The binder covers a sheet face of the target, a DUF4864 domain-containing protein from Comamonadaceae, along with the neighbouring helices and loops. It is a 74-residue minibinder that approaches mainly through its first helix, its third strand and the loop after that strand. All structures and outcomes here are computed predictions, not measurements.

Target sequence: MKTSSTLPSLFACHLAQWLAAALAAFMLWGPAQASPLSSDDEKGVRAVVEGQLAALARDDARAAFSFAAPNVRRTVGSAAQFMEMVRRNYPAIYRPASAAFLKPEDHHGQVLQRVQLMDDDGNAWLAFYSLQRQKDKTWRITGCQVVPNKGRMA

Starting binder: QLIKIGRALPEKTPDGEEFIFPAFDLDDDDLDDETLEEAARFFLEFRSIVKKYLGGDLEITDENIKEIMELLRQ

This is the structural model for those sequences.
């Protein structure tokens, strides 16, 4: 009977298919995804965002603007224009009643930092900050988007 | 320039506001295709994350990446 030689060939073919599918799935979910920051980088990123929030809260436009990267500074124009934009359009980051920092993520040298904010009216917001390490090794904010945090707070 | 990308960005918040989100702090030495592609991918990833949070979806395609690379090069 030659059935044993046929069975190993069929198993090898099916196993190769499953291994290829598993490897493909691993590649889709693997190291191309965001990765954790080092403890020192996490602290540095947090310190920058906290520093800007504190500066906004004390109406220190120059200090608040100093945490922004050159691209943001060129887009906004000046510290006074930055403060006016924040007061007018983004009151949740101007003077939040509370801020909770989520785990930051590294995306190939760009950092995503989410911050849960509460305003004085009890409304919840989610701020998405992007940060980039500068040539002098400090962190600067390259962008920010603030959205309502519906369903997160009651 | 990045304002033109706003139509490919997440929907406005319920308050109707949009926020400018620059992709990178790039200088003239960073304008090679590899660096621009990484910046464009991050920009789209960030927008996709925000869009999903708002209940939408943003597909990242080679065409979208090339469009953003062109805007970043300007």
């Amino acid at each position: 009977m030659k059935t044993s030689s046929t069975l190993p060939s069929l198993f090898a073919c099916h196993l190769a298919q499953w291994l290829a599918a598993a490897l493909a799935a691993f590649m889709l979910w693997g190291p191309a995804q965001a990765s954790p920051l080092s403890s020192d980088d996490e602290k540095g990123v947090r310190a920058v965002v906290e520093g800007q929030l504190a500066a906004l809260a004390r109406d220190d436009a120059r200090a608040a603007f100093s945490f922004a990267a050159p691209n943001v500074r060129r887009t906004v124009g000046s510290a006074a224009q930055f403060m006016e934009m924040v007061r007018r359009n983004y009151p949740a980051i101007y003077r939040p009643a509370s801020a909770a920092f989520l785990k930051p993520e590294d995306h190939h040298g760009q950092v995503l930092q989410r911050v849960q904010l509460m305003d004085d009216d009890g409304n919840a917001w989610l701020a998405f900050y992007s940060l980039q390490r500068q040539k002098d090794k400090t962190w600067r904010i390259t962008g920010c988007q603030v959205v309502p945090n519906k369903g997160r707070m009651a | 320039q990045l304002i033109k990308i706003g139509r490919a960005l997440p929907e406005k918040t319920p308050d109707g506001e949009e926020f400018i989100f620059p992709a990178f702090d790039l200088d003239d030495d960073d304008l090679d295709d590899e660096t621009l592609e990484e910046a464009a991918r991050f920009f789209l990833e960030f927008r996709s994350i925000v869009k999903k949070y708002l209940g939408g979806d943003l597909e990242i395609t080679d065409e979208n990446i090339k469009e953003i690379m062109e805007l970043l090069r300007q």

Each variant is compared with the reference, the best design so far, and its changes carry forward only if it becomes the new reference.

The first variant pairs I20A, at a strand position with no steady contact, with L54I, where the helix leucine rests on target V147. The takeaway is that predicted binding deteriorates. The variant has no reliable pose, so neither change can be singled out.

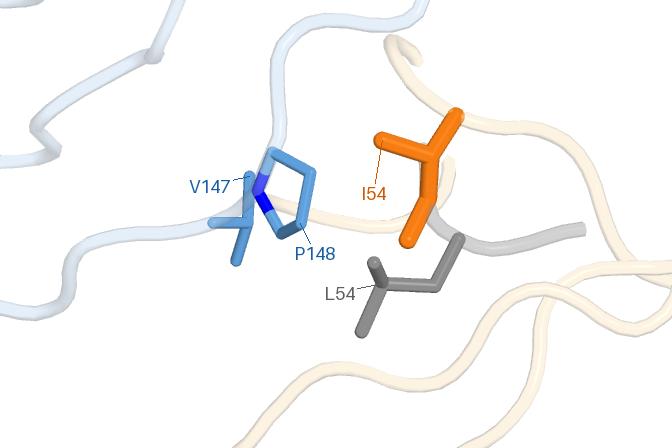
L54I beside target V147 and P148, with the old side chain gray, the new one orange and target residues blue. Only one of the repeated predictions is pictured each time, with dashes for its possible hydrogen bonds; a bond that most other predictions lack is treated as absent in the text.

P22Y replaces a strand proline that grazes target N71, T142 and G143. This variant is predicted to lower affinity. Its placement is uncertain, and the larger ring may be hard to accommodate in this version of the interface.

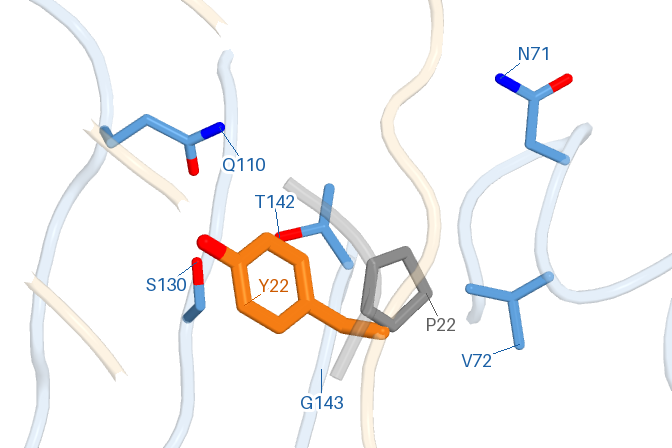
P22Y with target N71, Q110, T142 and G143.

D15L alters a loop residue with no lasting contact, and F46Y a helix ring lying against target L112, F128 and S130. The binder is expected to hold the target about as firmly. The pose shifts, but Y46 keeps those partners and hydrogen bonds to the target backbone at F128 and Q145. The new bonds may only repay the cost of burying a hydroxyl.

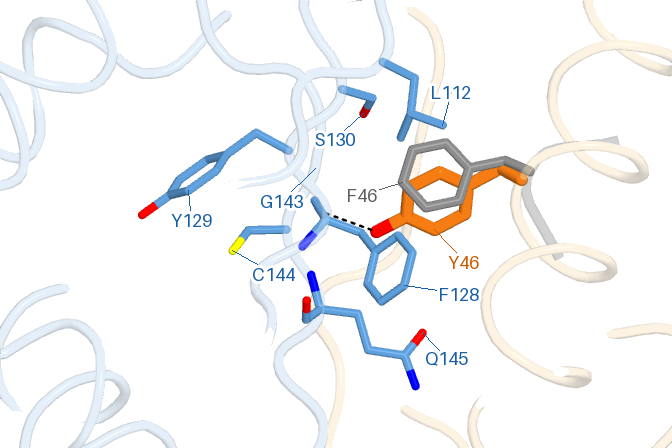
F46Y among target L112, F128, S130 and Q145.

F21H and A23N both fall in the third strand, where F21 sits against target G143 and A23 brushes target Q110. Computed affinity falls. No dependable pose emerges, though two more polar side chains could be costly to bury here.

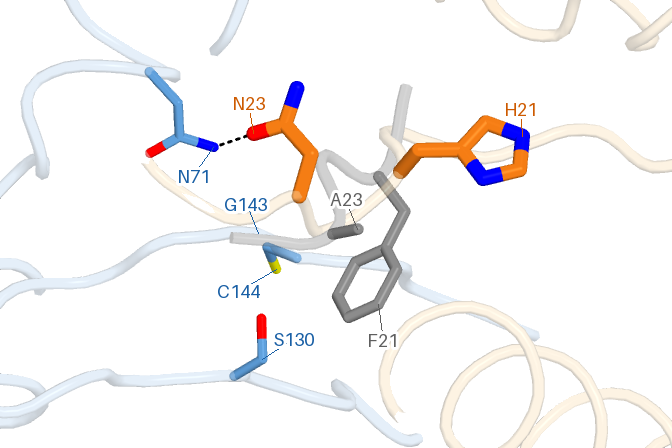
F21H and A23N near target N71, S130, G143 and C144.

Next come E18M, D27H and I49F. Loop residue E18 grazes target Y90, loop residue D27 forms a salt bridge with target K135, and helix residue I49 leans on target F128. Predicted binding deteriorates, with no clear pose to inspect. Losing the salt bridge and crowding the helix are both possible causes.

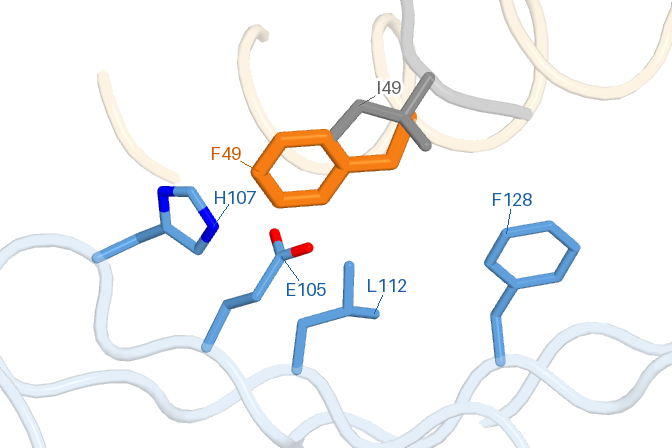
I49F near target H107, L112 and F128.

F24D and D25Y change adjacent loop residues. F24 lies against target Q110 and Q132, while D25 touches target P70 and N71, pairs with R74 and has a backbone hydrogen bond with Q132. The model marks the variant as affinity-lowering and cannot place it reliably. Exchanging the aromatic and acidic positions plausibly disrupts both sets of contacts.

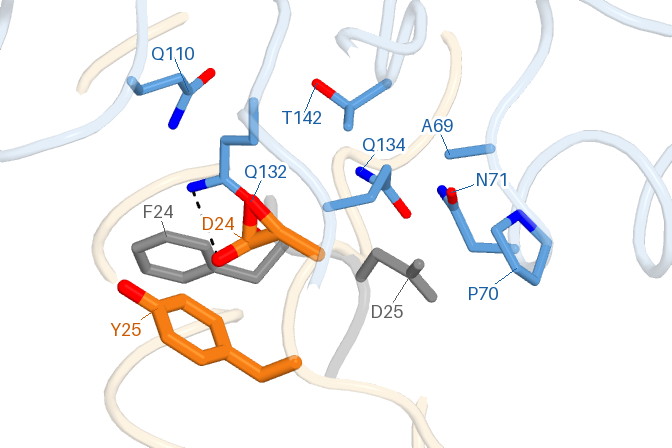
F24D and D25Y with target P70, N71, Q110 and Q132.

P10F, F21M and L54Q arrive together. P10, in the second strand, has no steady partner, while F21 meets target G143 and L54 meets target V147. The binder is predicted to hold more firmly, and this becomes the reference.

In a shifted pose, F10 reaches target T75 and binder F46 picks up target Q145, while M21 and Q54 make only glancing contacts. The added packing may explain the gain, but no change is isolated.

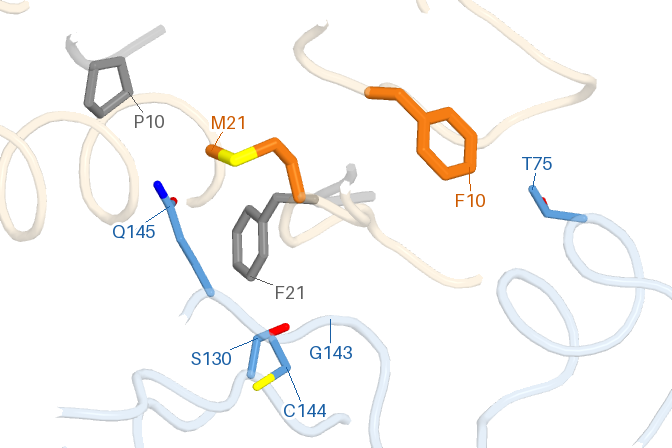
F21M and P10F with target T75, G143 and Q145.

E18K reverses the charge of a loop residue that now skims target N89. Modelled affinity stays about where it was. K18 skims target Y90 instead, and binder D25 gains target A69 but loses its salt bridge to R74. Position 18 seems too peripheral in this pose for its charge to matter much.

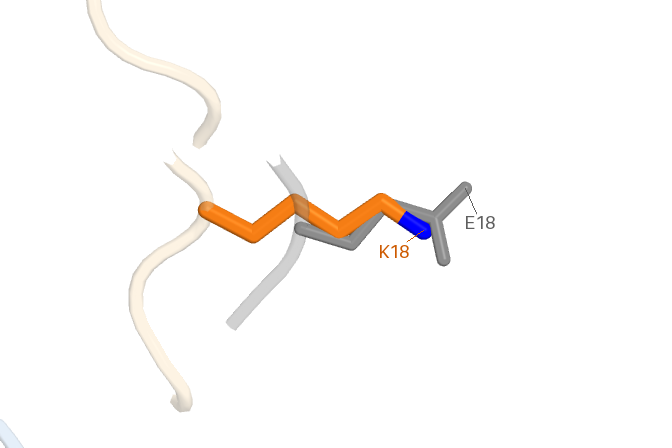
E18K, with no target residue close enough to be drawn.

Y53R replaces a helix tyrosine that lies across target L126, F128, V147, N149 and M153 and hydrogen bonds to N149. Here the takeaway is that predicted binding deteriorates sharply. No trustworthy pose remains. A flexible, charged side chain is probably a poor substitute for a ring on this largely hydrophobic patch.

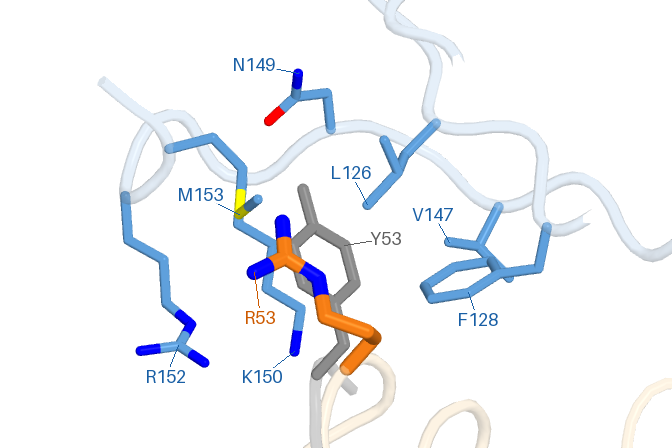
Y53R laid onto the earlier design's pose, near target L126, F128, V147 and N149.

A8Q in the second strand, L26Q in the loop and Q54F in the helix alter residues that lightly touch target T75, R74 and V147, respectively. The variant is predicted to be strongly affinity-lowering. It has no reliable pose, and those slight contacts don't explain so large a loss.

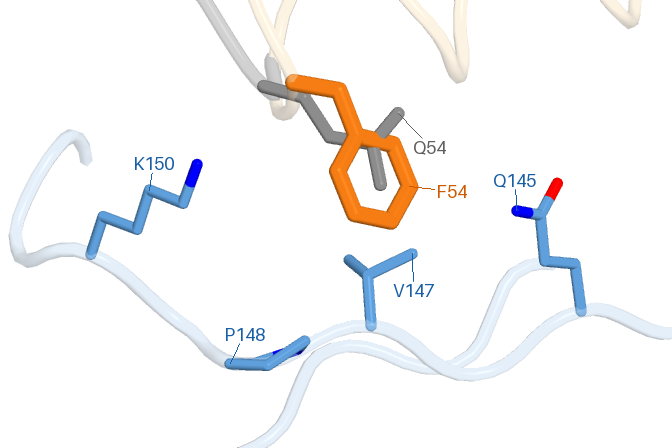
Q54F near target Q145, V147 and P148.

V50Y and Y53N change a helix valine that rests on target F128 and Q145, and the tyrosine covering the adjoining patch. The binder is expected to hold far less firmly. Its placement is unresolved, but it may have too much bulk at one position and too little at the other.

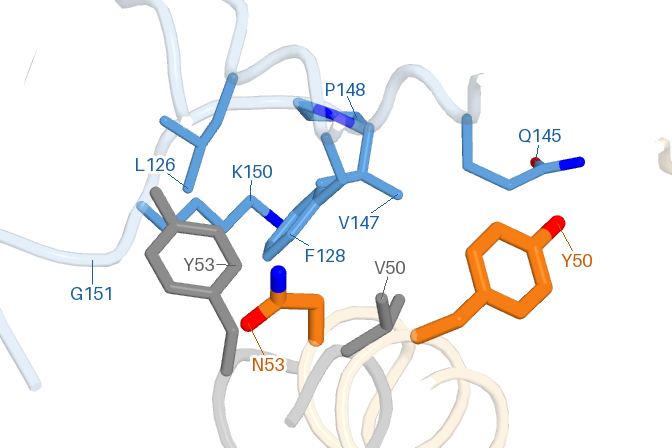
V50Y and Y53N with target L126, F128, Q145 and V147.

Y53N alone removes the same ring from target L126, F128 and V147 while leaving binder V50 intact. Predicted affinity falls, though less steeply. N53 keeps only target F128, which suggests that the ring's broad coverage matters. The comparison also implies that V50Y adds harm, at least alongside N53.

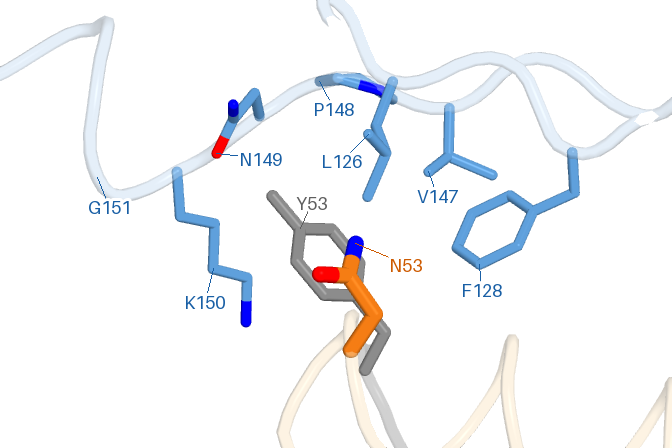
Y53N near target L126, F128, V147 and N149.

D25L replaces the loop aspartate that contacts target P70, N71, R74 and Q132. Computed binding deteriorates. The pose moves, L25 makes just a backbone hydrogen bond with target N71, and binder F42 loses target S130. Leucine cannot form the salt bridge, which may help anchor this reference's pose.

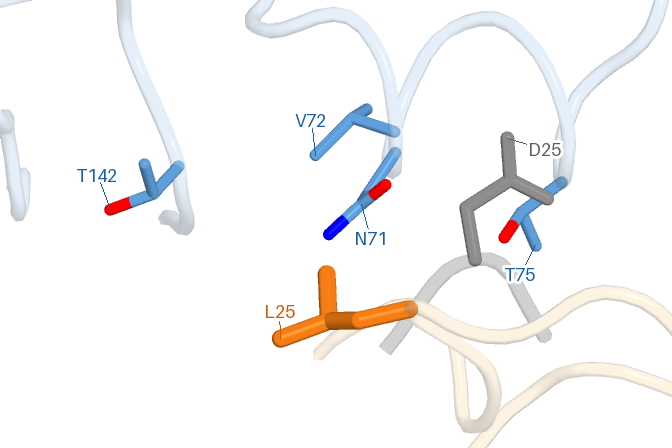
D25L near target N71, V72 and T75, with the old binder laid onto the new pose.

P22Y returns, now with F42Q. P22 grazes target S130, T142 and G143, and helix residue F42 sits against target H107, Q110 and S130. The variant is predicted to be strongly affinity-enhancing and becomes the reference.

The binder repositions, with Y22 hydrogen bonding to target Q110. Q42 makes a backbone hydrogen bond with that same residue and also bonds to target Q132. Binder I5 gains target T75 and binder E18 gains target Q145 and V147, while D25 gives up target P70, R74 and Q132.

Since P22Y alone was unfavourable in the starting design, removing F42 may make room for the tyrosine while supplying a polar partner for the target's glutamines. The reference has also changed in between, so that coupling is only an inference.

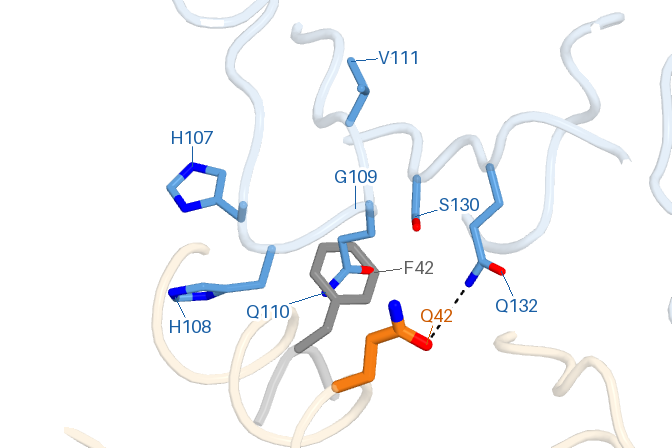
F42Q with target H107, Q110, S130 and Q132.

F19N and I20F alter the third strand, where F19 contacts target N89 and Y90 and I20 touches target Q145. The modelled binder holds about as firmly. N19 retains target N89, while F20 meets target V72, M85 and G143 and takes over a backbone hydrogen bond with Y90. One ring may be compensating for the other.

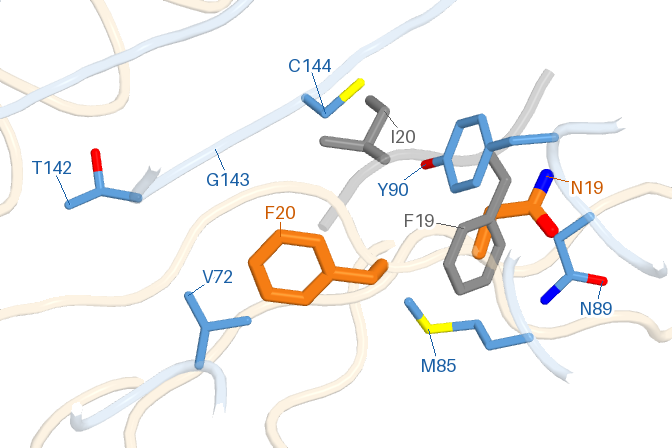
F19N and I20F near target V72, M85, N89 and Y90, with the old binder laid onto the new pose.

I5Q, R7L and F10N change two strand residues resting on target T75 and a loop arginine against target N71. Predicted affinity falls. L7 reaches target V72 and T75, but Q5 makes only faint contact, N10 has no steady partner, and binder A8 also loses T75. Thinner hydrophobic cover on this target helix is a likely cause.

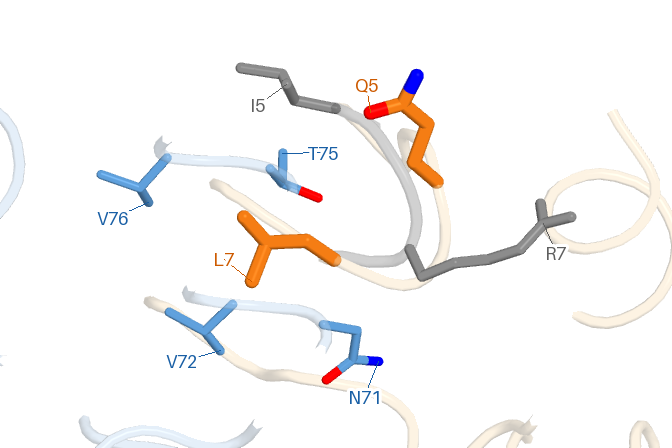
I5Q and R7L with target N71, V72 and T75.

I20L moves a branch point in the strand side chain touching target Q145. Predicted binding improves, and the change is kept. L20 has the same partner and binder E18 loses its hydrogen bond to it, so the contacts don't explain the gain.

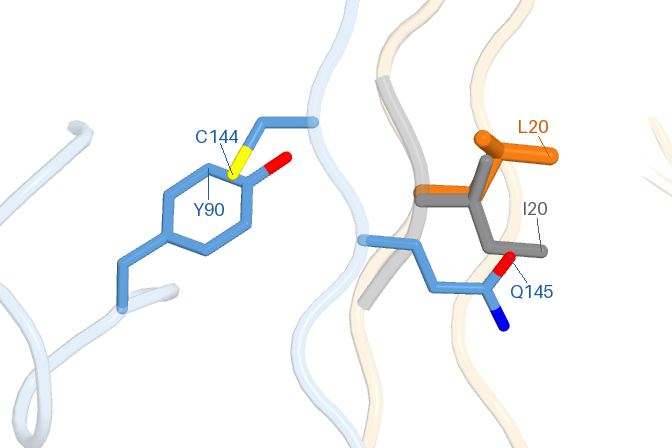
I20L beside target Y90, C144 and Q145.

That variant is the best overall. It carries P10F, I20L, F21M, P22Y, F42Q and L54Q, has a confidently modelled interface, and is predicted to bind far better than the start.

Final binder: QLIKIGRALFEKTPDGEEFLMYAFDLDDDDLDDETLEEAARQFLEFRSIVKKYQGGDLEITDENIKEIMELLRQ

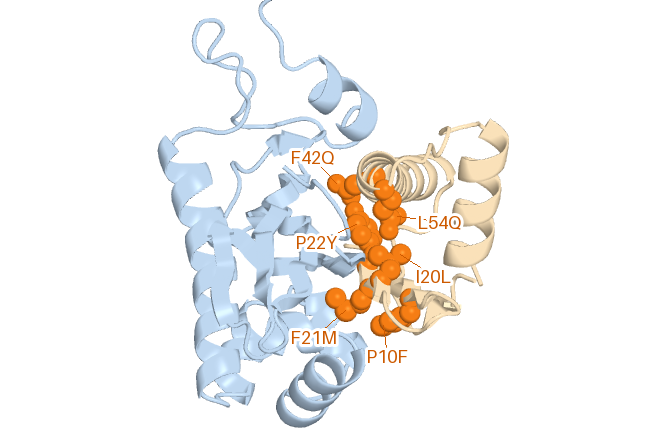
The final complex, with the target pale blue, the binder pale orange and side chains that differ from the start as orange spheres.

For this target, the predictions favor a hydrophobic helix face over target L112, L126, F128 and V147. The clearest requirement is binder Y53, supported by phenylalanine or tyrosine at 46 and aliphatic residues at 49 and 50. In the third strand they favor leucine at 20, with M21 and A23 pairing backbone to backbone with target C144 and T142. They also favor Y22 and Q42 together as hydrogen-bond partners around target Q110 and Q132, and nonpolar I5, A8 and F10 against target T75.

They argue against arginine or asparagine at binder position 53 and, in the earlier poses, against replacing D25 with a hydrophobic residue or adding Y22 by itself. Bulky rings at 49, 50 and 54 and polar side chains facing target T75 also look unfavourable, although that evidence comes from combined changes.